The target is YhbY, an RNA-binding protein involved in ribosome assembly, from a Marinimicrobia bacterium. The site combines a helical surface near its N-terminus with a mostly looped stretch near its C-terminus, and the binder is a 76-residue miniprotein.

Target sequence: MEINSKQKQLLKGVAHNTKPSIIIGKDGLTPGTLQSIKKALESKELIKIKFNAFKDSKNELAKNIELETKSSIISKIGNVFIYFRQNPDIEKRKYFLDKEI

Starting binder: SMLSEQADAYQRIMRVLYRFQLKLEKEGKEGSRAYKSTKMLIKRTTIRLMGVAAKLRAEARAEAEAEGEEVEEDNQ

A model of the two together, with the target as the first chain:
């Protein structure tokens, strides 16, 4: 799913008061952590991932997570990255984005 | 927060409108008055949600600046 800049601005705003769903610690991006991210995207669509470790390589790891989970990075604030993956099942979807904006 | 609750309420409205739009599409009624009205309501609701989101982004930026956190600039 491609997300235009107005859609990113909307999602960045509505994500403001959410707490980080996943924390990347010293164990890094393990298979268990990756599975947790996939599950969080499936249930919440819009999640925050905080890097408590690997801060020098956080941008590379964040990009790898984006590719592995087929999600989109919406923004970052310090060591926190906001990810979005829209659920294709409208009955599970929580965030509806007007494509014509 | 009140702004977050407003955003949630607008998203619930969007869900109802999108479900109705899809129903009309499956029935082949893209030319109907109901379909045109539904698209207009989606657009109006989106504009209101964007307004709330902009206020939430302003709050996030102010909080990050007060705490000295790095904020990604969103250029469009």
């Amino acid at each position: 799913m491609e997300i235009n800049s107005k859609q990113k601005q909307l999602l960045k705003g509505v994500a403001h008061n959410t707490k980080p769903s996943i924390i990347i610690g010293k164990d890094g991006l393990t298979p268990g952590t990756l599975q947790s991210i996939k599950k969080a995207l499936e249930s919440k669509e819009l999640i925050k991932i905080k890097f408590n470790a690997f801060k020098d390589s956080k941008n590379e790891l964040a990009k790898n997570i984006e590719l592995e989970t087929k999600s989109s990075i919406i923004s970052k604030i310090g060591n926190v990255f906001i990810y979005f993956r829209q659920n294709p099942d409208i009955e599970k979807r929580k965030y509806f984005l007007d494509k014509e904006i | 927060s009140m702004l977050s609750e407003q955003a949630d309420a607008y998203q619930r409205i969007m869900r109802v409108l999108y479900r109705f739009q899809l129903k009309l599409e499956k029935e082949g009624k893209e030319g109907s008055r109901a379909y045109k009205s539904t698209k207009m309501l989606i657009k109006r609701t989106t504009i209101r949600l964007m307004g709330v989101a902009a206020k939430l982004r302003a709050e996030a930026r102010a909080e990050a600046e007060a705490e000295g956190e790095e904020v990604e600039e969103d250029n469009q």

At the start, the binder's first helix lies mainly against target residues Ile90 to Asp98. Its second helix runs from the target's Asp98, Glu100 and Ile101 to the helical surface between Lys6 and His16, and a loop trails behind it. Every structure and effect described here is computed, and none has been confirmed by experiment. Each variant is made from the incumbent, the best design so far, and compared with it. Mutations are always in the binder.

Does changing Glu70 to Pro leave predicted binding unchanged? Yes, it stays about the same. Glu70, in the trailing loop, makes a backbone-to-backbone hydrogen bond with the target's Gly78. Proline has no amide hydrogen to donate and keeps no steady contact here, which suggests that the bond contributes little. The starting design remains the incumbent.

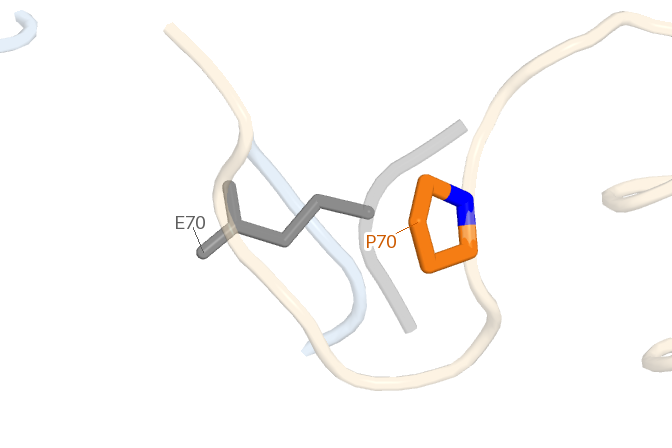
Glu70 to Pro, with the old binder laid onto the new pose, the old side chain gray and the new one orange; target residues, blue in these close-ups, are too distant to appear here. Only one of the repeated predictions is pictured each time, with dashes for its possible hydrogen bonds; the description keeps to bonds found in a majority of the models.

Does Arg15 to Leu help or hurt in the model? It hurts badly. From the first helix, Arg15 forms a salt bridge with the target's Glu91, hydrogen-bonds to the backbone of Glu91 and Arg93, and rests against Phe96. With leucine, the binder can no longer be placed on the target with confidence. A short, greasy side chain offers neither charge nor hydrogen bonds, so this spot probably needs a long, polar reach. Arginine stays.

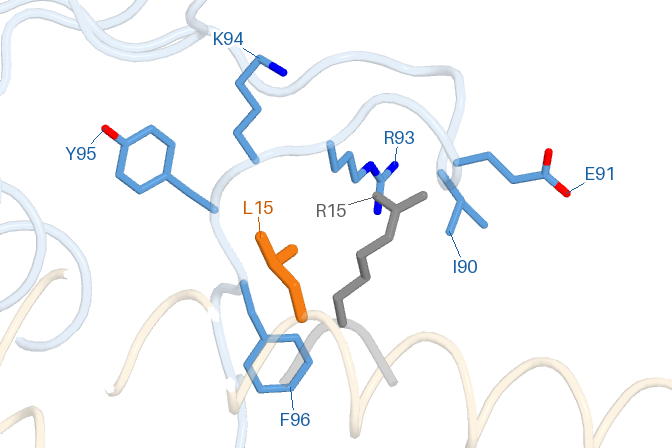
Arg15 to Leu, with target residues including Glu91, Arg93 and Phe96.

What impact does Tyr18 to Leu have on computed binding strength? It increases, and this variant becomes the incumbent. Tyr18, in the first helix, lies against the target's Phe96 and hydrogen-bonds to the backbone of Leu97 and Asp98. Leucine keeps only the Phe96 contact. Elsewhere, the binder's Met14 reaches the target's Asp98 and its Glu72 pairs with Lys76, while its Ser1 and Met50 let go of Asn17 and Ile101. The tyrosine's hydrogen bonds appear dispensable, though these mixed shifts do not clearly explain the gain.

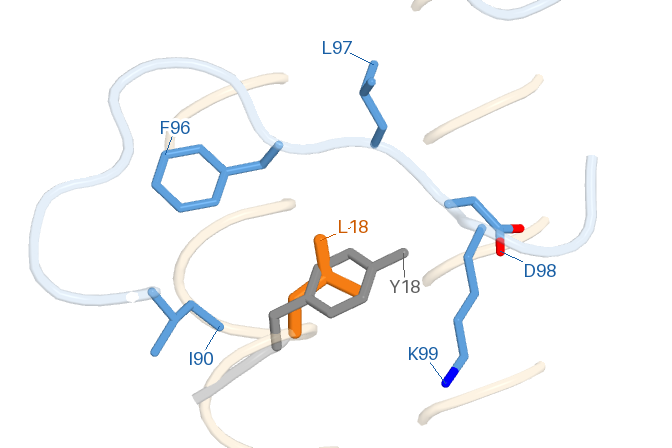
Tyr18 to Leu, with target residues including Ile90, Phe96, Leu97 and Asp98.

How does Ile42 to Tyr affect the predicted favourability of binding? It goes up, and Tyr42 is carried forward. Ile42, in the second helix, touches only the target's Asp98. Tyrosine lies against both Leu97 and Asp98 and hydrogen-bonds to the Leu97 backbone. A ring with a polar tip plausibly suits a loop that offers both hydrophobic surface and exposed backbone. Among other adjustments, the binder's Leu18 gains contact with the target's Ile90, while Met14 leaves Asp98.

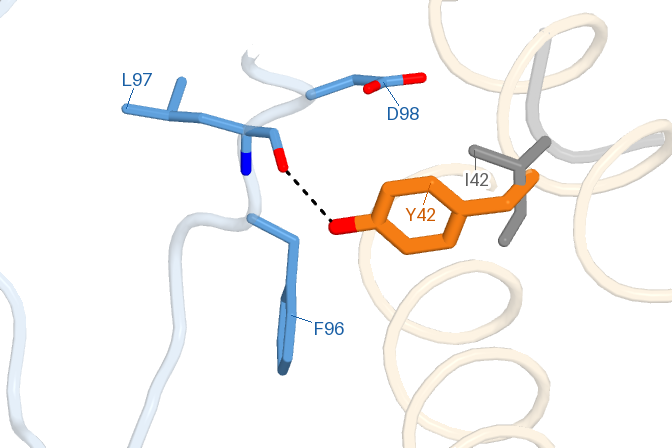
Ile42 to Tyr, beside the target's Phe96, Leu97 and Asp98.

With Met14 changed to Asp, would the binder be expected to lose its grip? Yes, the predicted grip loosens sharply. Met14 extends from the first helix onto the target's Phe96 and Leu97, and with aspartate no reliable bound arrangement emerges. The likely cause is that a flexible hydrophobic side chain gives way to a short, charged one, which is costly to bury against nonpolar residues. Methionine is retained.

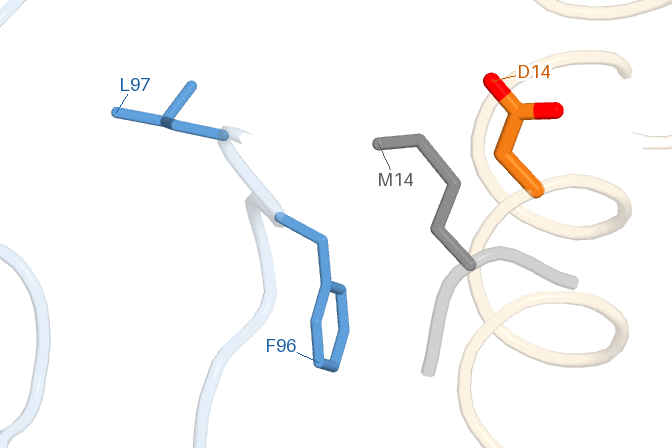
Met14 to Asp, beside the target's Phe96 and Leu97.

What do Gln11 to Asn, Arg15 to Ala and Ala60 to Val together do to modelled binding? They impair it severely, and the incumbent stands. Gln11, in the first helix, touches the target's Tyr95 and hydrogen-bonds to the Phe96 backbone. Arg15 at this stage bonds to the Arg93 backbone and rests on Phe96, while Ala60, in the second helix, meets His16. The variant has no dependable placement on the target. Losing the long side chain at position 15 is a reasonable suspect, given the leucine result, but the shorter amide at 11 or the branched valine at 60 could also contribute.

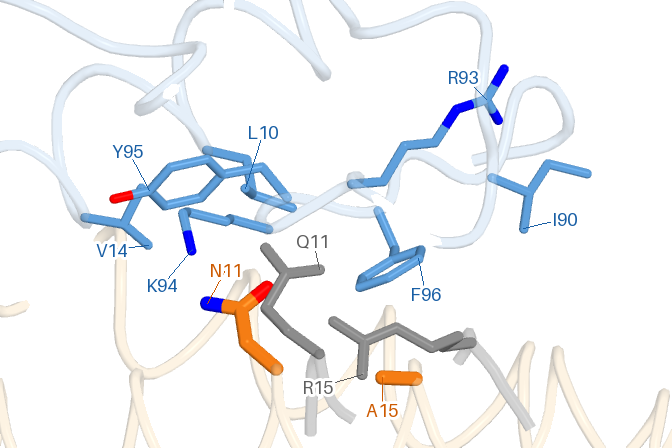
Gln11 to Asn and Arg15 to Ala, with target residues including Arg93, Tyr95 and Phe96.

Do Ser4 to Asp, Arg15 to Lys and Leu18 to Tyr together leave predicted binding unchanged? No, it goes up, and all three first-helix mutations enter the incumbent. Asp4 keeps serine's hydrogen bond to the target's Asn17 and also presses against that residue, although the binder's Ser1 loses its own bond there. Lys15 stays on Phe96, adds contact with Glu91, and bonds to the backbone of Glu91 in place of Arg93, preserving a long, basic side chain at this spot.

The restored Tyr18 covers the target's Ile90 and Phe96 as leucine did, without its original backbone hydrogen bonds. Its surroundings have changed, since the binder's Tyr42 now bonds to the Leu97 backbone, so the earlier advantage of leucine may depend on context. No single mutation can be credited with this gain.

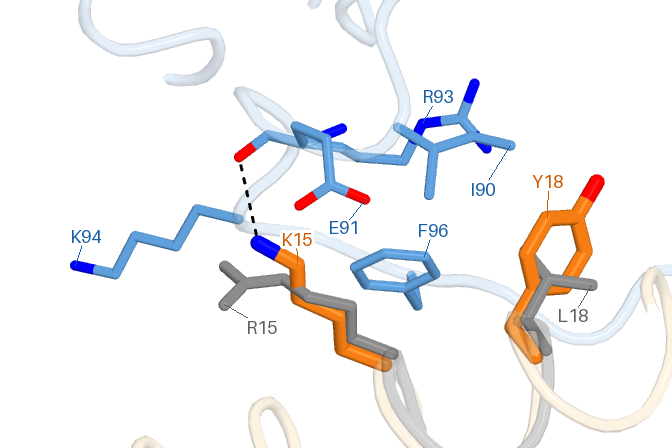
Arg15 to Lys and Leu18 to Tyr, with target residues including Ile90, Glu91 and Phe96.

Is Asp74 to Trp predicted to help or hurt? Neither, so the incumbent is kept. Asp74, in the trailing loop, has no steady partner, whereas tryptophan spreads over the target's Asn59, Lys63, Ile73, Lys76 and Phe81. That new patch brings no evident benefit, perhaps because pinning down a flexible tail costs about as much as the contact returns.

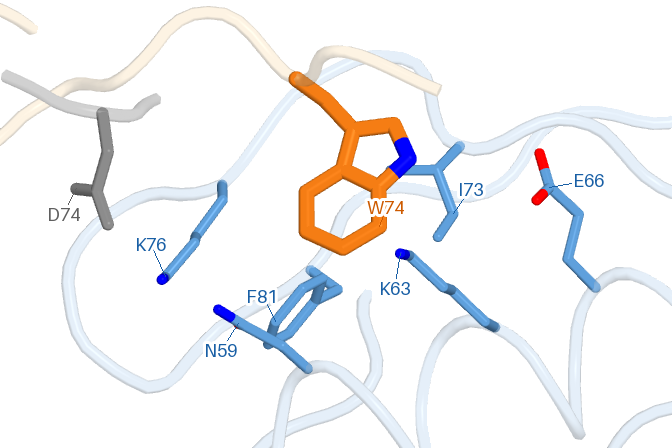
Asp74 to Trp, with the old binder laid onto the new pose and target residues including Asn59, Lys63, Ile73, Lys76 and Phe81.

What is the impact of Arg57 to Tyr on predicted binding strength? It decreases, and arginine stays. From the second helix, Arg57 hydrogen-bonds to both the side chain and the backbone of the target's Gln9 and lies along Gln9, Lys12 and Gly13. Tyrosine touches only Lys12. The binder's Glu70 regains its backbone bond with the target's Gly78, but that does not compensate. Arginine's flexible length and hydrogen-bonding tip seem to fit this helical surface better than a rigid ring.

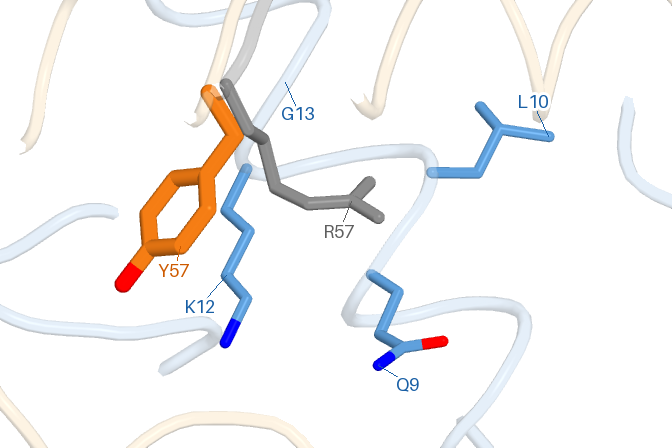
Arg57 to Tyr, with target residues including Gln9, Lys12 and Gly13.

How is the computed favourability of binding affected by Asn75 to Gln? It is essentially unaffected, and the mutation is not adopted. Neither residue makes a lasting contact with the target from this position near the tip of the tail, so lengthening the amide side chain has little to act on.

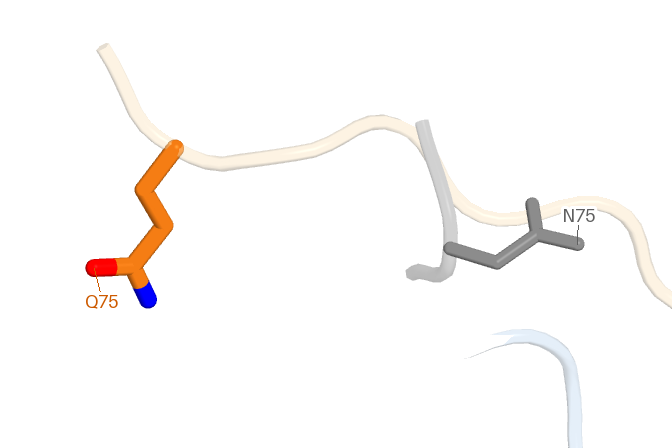
Asn75 to Gln, with the old binder laid onto the new pose and no target residue near enough to draw.

Would a Lys43 to Arg variant lose its hold in the model? No, the predicted hold stays about the same. Both side chains reach from the second helix to the target's Ile101, presumably through their similar aliphatic stems. A hydrogen bond also appears between the binder's Asp74 and the backbone of the target's Lys76, to no clear advantage. The incumbent keeps lysine.

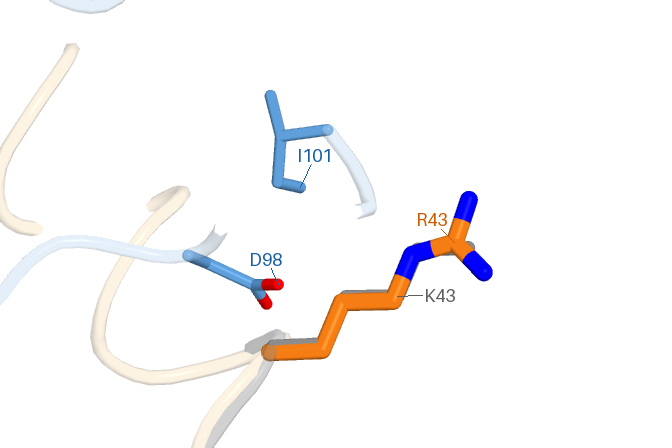
Lys43 to Arg, near the target's Asp98 and Ile101.

What does combining Gln11 to Phe, Leu49 to Val and Asn75 to Phe do to predicted binding? It impairs it greatly, and the variant is set aside. Phe11 touches the target's Leu10, Val14 and Tyr95 but cannot make glutamine's hydrogen bond to the Phe96 backbone. Val49, in the second helix, still meets Leu10 with a smaller side chain, and the previously unengaged position 75 settles on the patch that Trp74 found. Meanwhile, the binder's Met14 and Tyr42 stop packing against the target's Leu97, and Leu56 leaves His16. The added aromatic contacts may come at the expense of the central fit, but the three mutations cannot be judged separately.

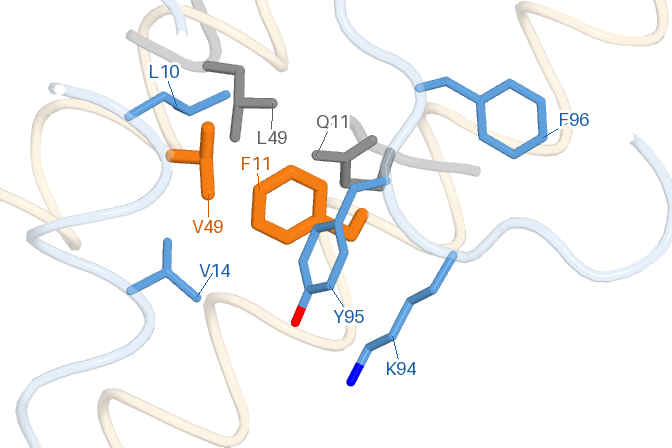
Gln11 to Phe and Leu49 to Val, with target residues including Leu10, Val14, Tyr95 and Phe96.

Is modelled binding unchanged by Met14 to Gly, Ala53 to Phe and Leu56 to Lys together? No, it falls steeply, and the incumbent holds. Met14 covers the target's Phe96 and Leu97, while in the second helix Ala53 sits against Leu10 and Leu56 against Gly13 and His16. The variant yields no trustworthy bound structure. Glycine removes a hydrophobic side chain and tends to weaken helices, phenylalanine may crowd a close approach, and lysine brings charge to a packing position. Any of these could be responsible.

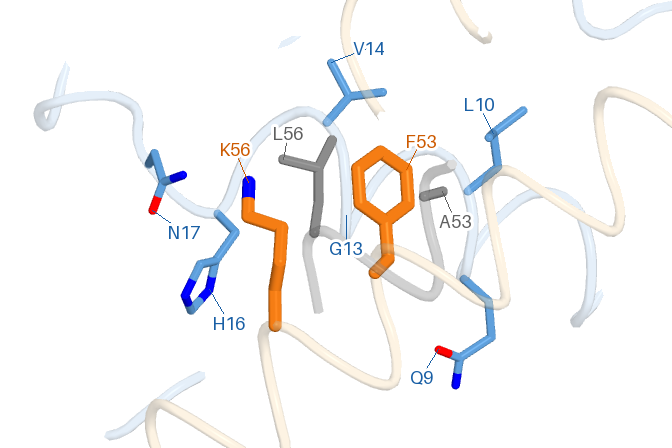
Ala53 to Phe and Leu56 to Lys, with target residues including Leu10, Gly13 and His16.

Taken together, are Lys15 to Arg, Arg57 to Val and Asn75 to Phe expected to help or hurt? They hurt, and none is kept. Arg15 stays on the target's Phe96, forms a salt bridge with Glu91, and bonds to the backbone of Ile90, Glu91 and Arg93, where lysine bonds only to that of Glu91. Phe75 again finds the patch around the target's Ile73 and Phe81, and the binder's Glu73 engages Lys76. Val57, however, touches only the target's Lys12. Losing the Gln9 hydrogen bonds is the likeliest cause, since Tyr57 loses them too and also fares worse, though this variant does not isolate it.

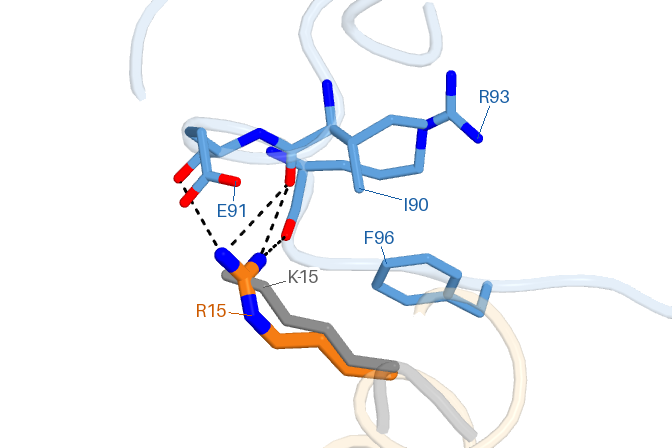
Lys15 to Arg, beside the target's Ile90, Glu91, Arg93 and Phe96.

What impact does Leu56 to Phe have on expected binding strength? It decreases sharply, so leucine remains. Phenylalanine meets the same target residues, Gly13 and His16. Along the second helix, the binder's Ala53 gains contact with the target's Gly13 and Ile47 loses Ile101. These small changes do not account for so large a drop, although a bulky ring may sit poorly where the two helices run close together.

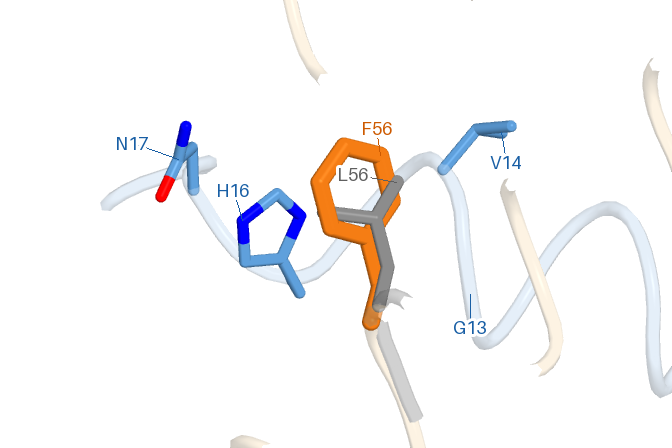
Leu56 to Phe, with target residues including Gly13 and His16.

How does Ala60 to Leu affect the modelled favourability of binding? It hardly changes, and alanine stays. Ala60 touches only the target's His16, while leucine also reaches Lys12 and Ile77. The binder's Glu72 additionally makes a salt bridge and a backbone hydrogen bond with the target's Lys76. This edge of the site seems to have room for a larger side chain without rewarding it.

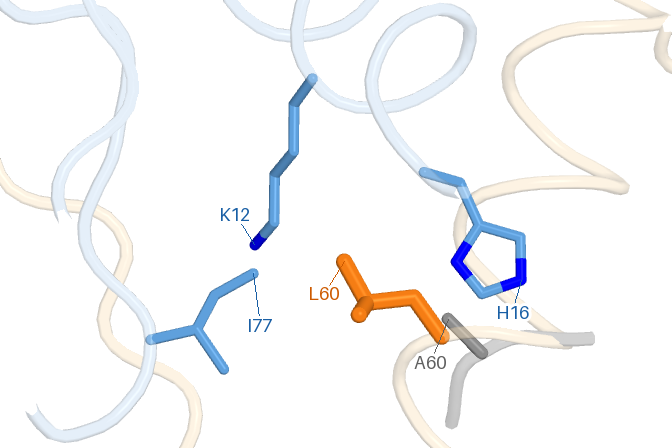
Ala60 to Leu, beside the target's Lys12, His16 and Ile77.

Would Thr46 to Ile cost the binder some of its predicted grip? Yes, the grip loosens, and the mutation is dropped. Thr46, in the second helix, rests on the target's Asp98, and isoleucine extends to Leu97 and Ile101 as well. But the binder's Met14 and Tyr42 lose their packing on Leu97, with Tyr42 picking up Phe96, and Lys39 loses its salt bridge to the target's Glu100. The larger, nonpolar side chain appears to disturb how the target's C-terminal loop sits against its other partners.

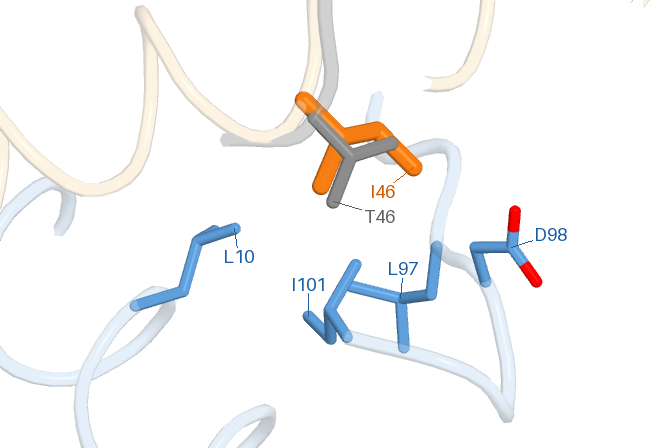
Thr46 to Ile, with target residues including Leu97, Asp98 and Ile101.

The best design overall carries Ser4 to Asp, Arg15 to Lys and Ile42 to Tyr, with position 18 back at its original tyrosine. It is predicted to bind far better than the starting design, and its interface is modelled with confidence.

Final binder: SMLDEQADAYQRIMKVLYRFQLKLEKEGKEGSRAYKSTKMLYKRTTIRLMGVAAKLRAEARAEAEAEGEEVEEDNQ

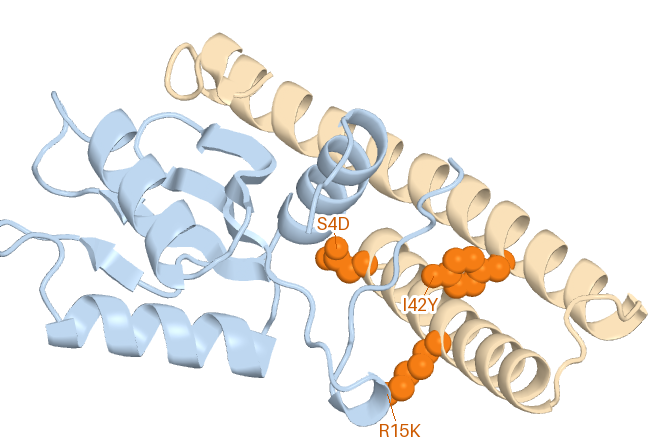
The whole final complex, with the target pale blue, the binder pale orange and the side chains that differ from the start as orange spheres.

Against the target's C-terminal loop, the predictions favor hydrophobic cover combined with hydrogen bonds to exposed backbone. That means methionine at binder position 14 over Phe96 and Leu97, a long basic residue at 15 near Glu91, and tyrosine at 42 reaching the Leu97 backbone. Leucine or tyrosine at 18 can cover Ile90 and Phe96. The best design also keeps Gln11 bonded to the Phe96 backbone and salt bridges from Arg19 and Lys39 to the target's Glu91 and Glu100, though none of these is tested alone.

Against the target's N-terminal helix, the predictions favor leucine at binder position 56 over Gly13 and His16, and arginine at 57 bonded to Gln9. In the best design, Leu49, Met50 and Ala53 surround the target's Leu10, and Asp4 bonds to Asn17. The predictions argue against an acidic residue at 14, a short nonpolar one at 15, isoleucine at 46, and aromatic rings at 56 or 57. Extra contacts from position 60 or the trailing loop bring no clear predicted gain, so preserving the fit of the two helices comes first.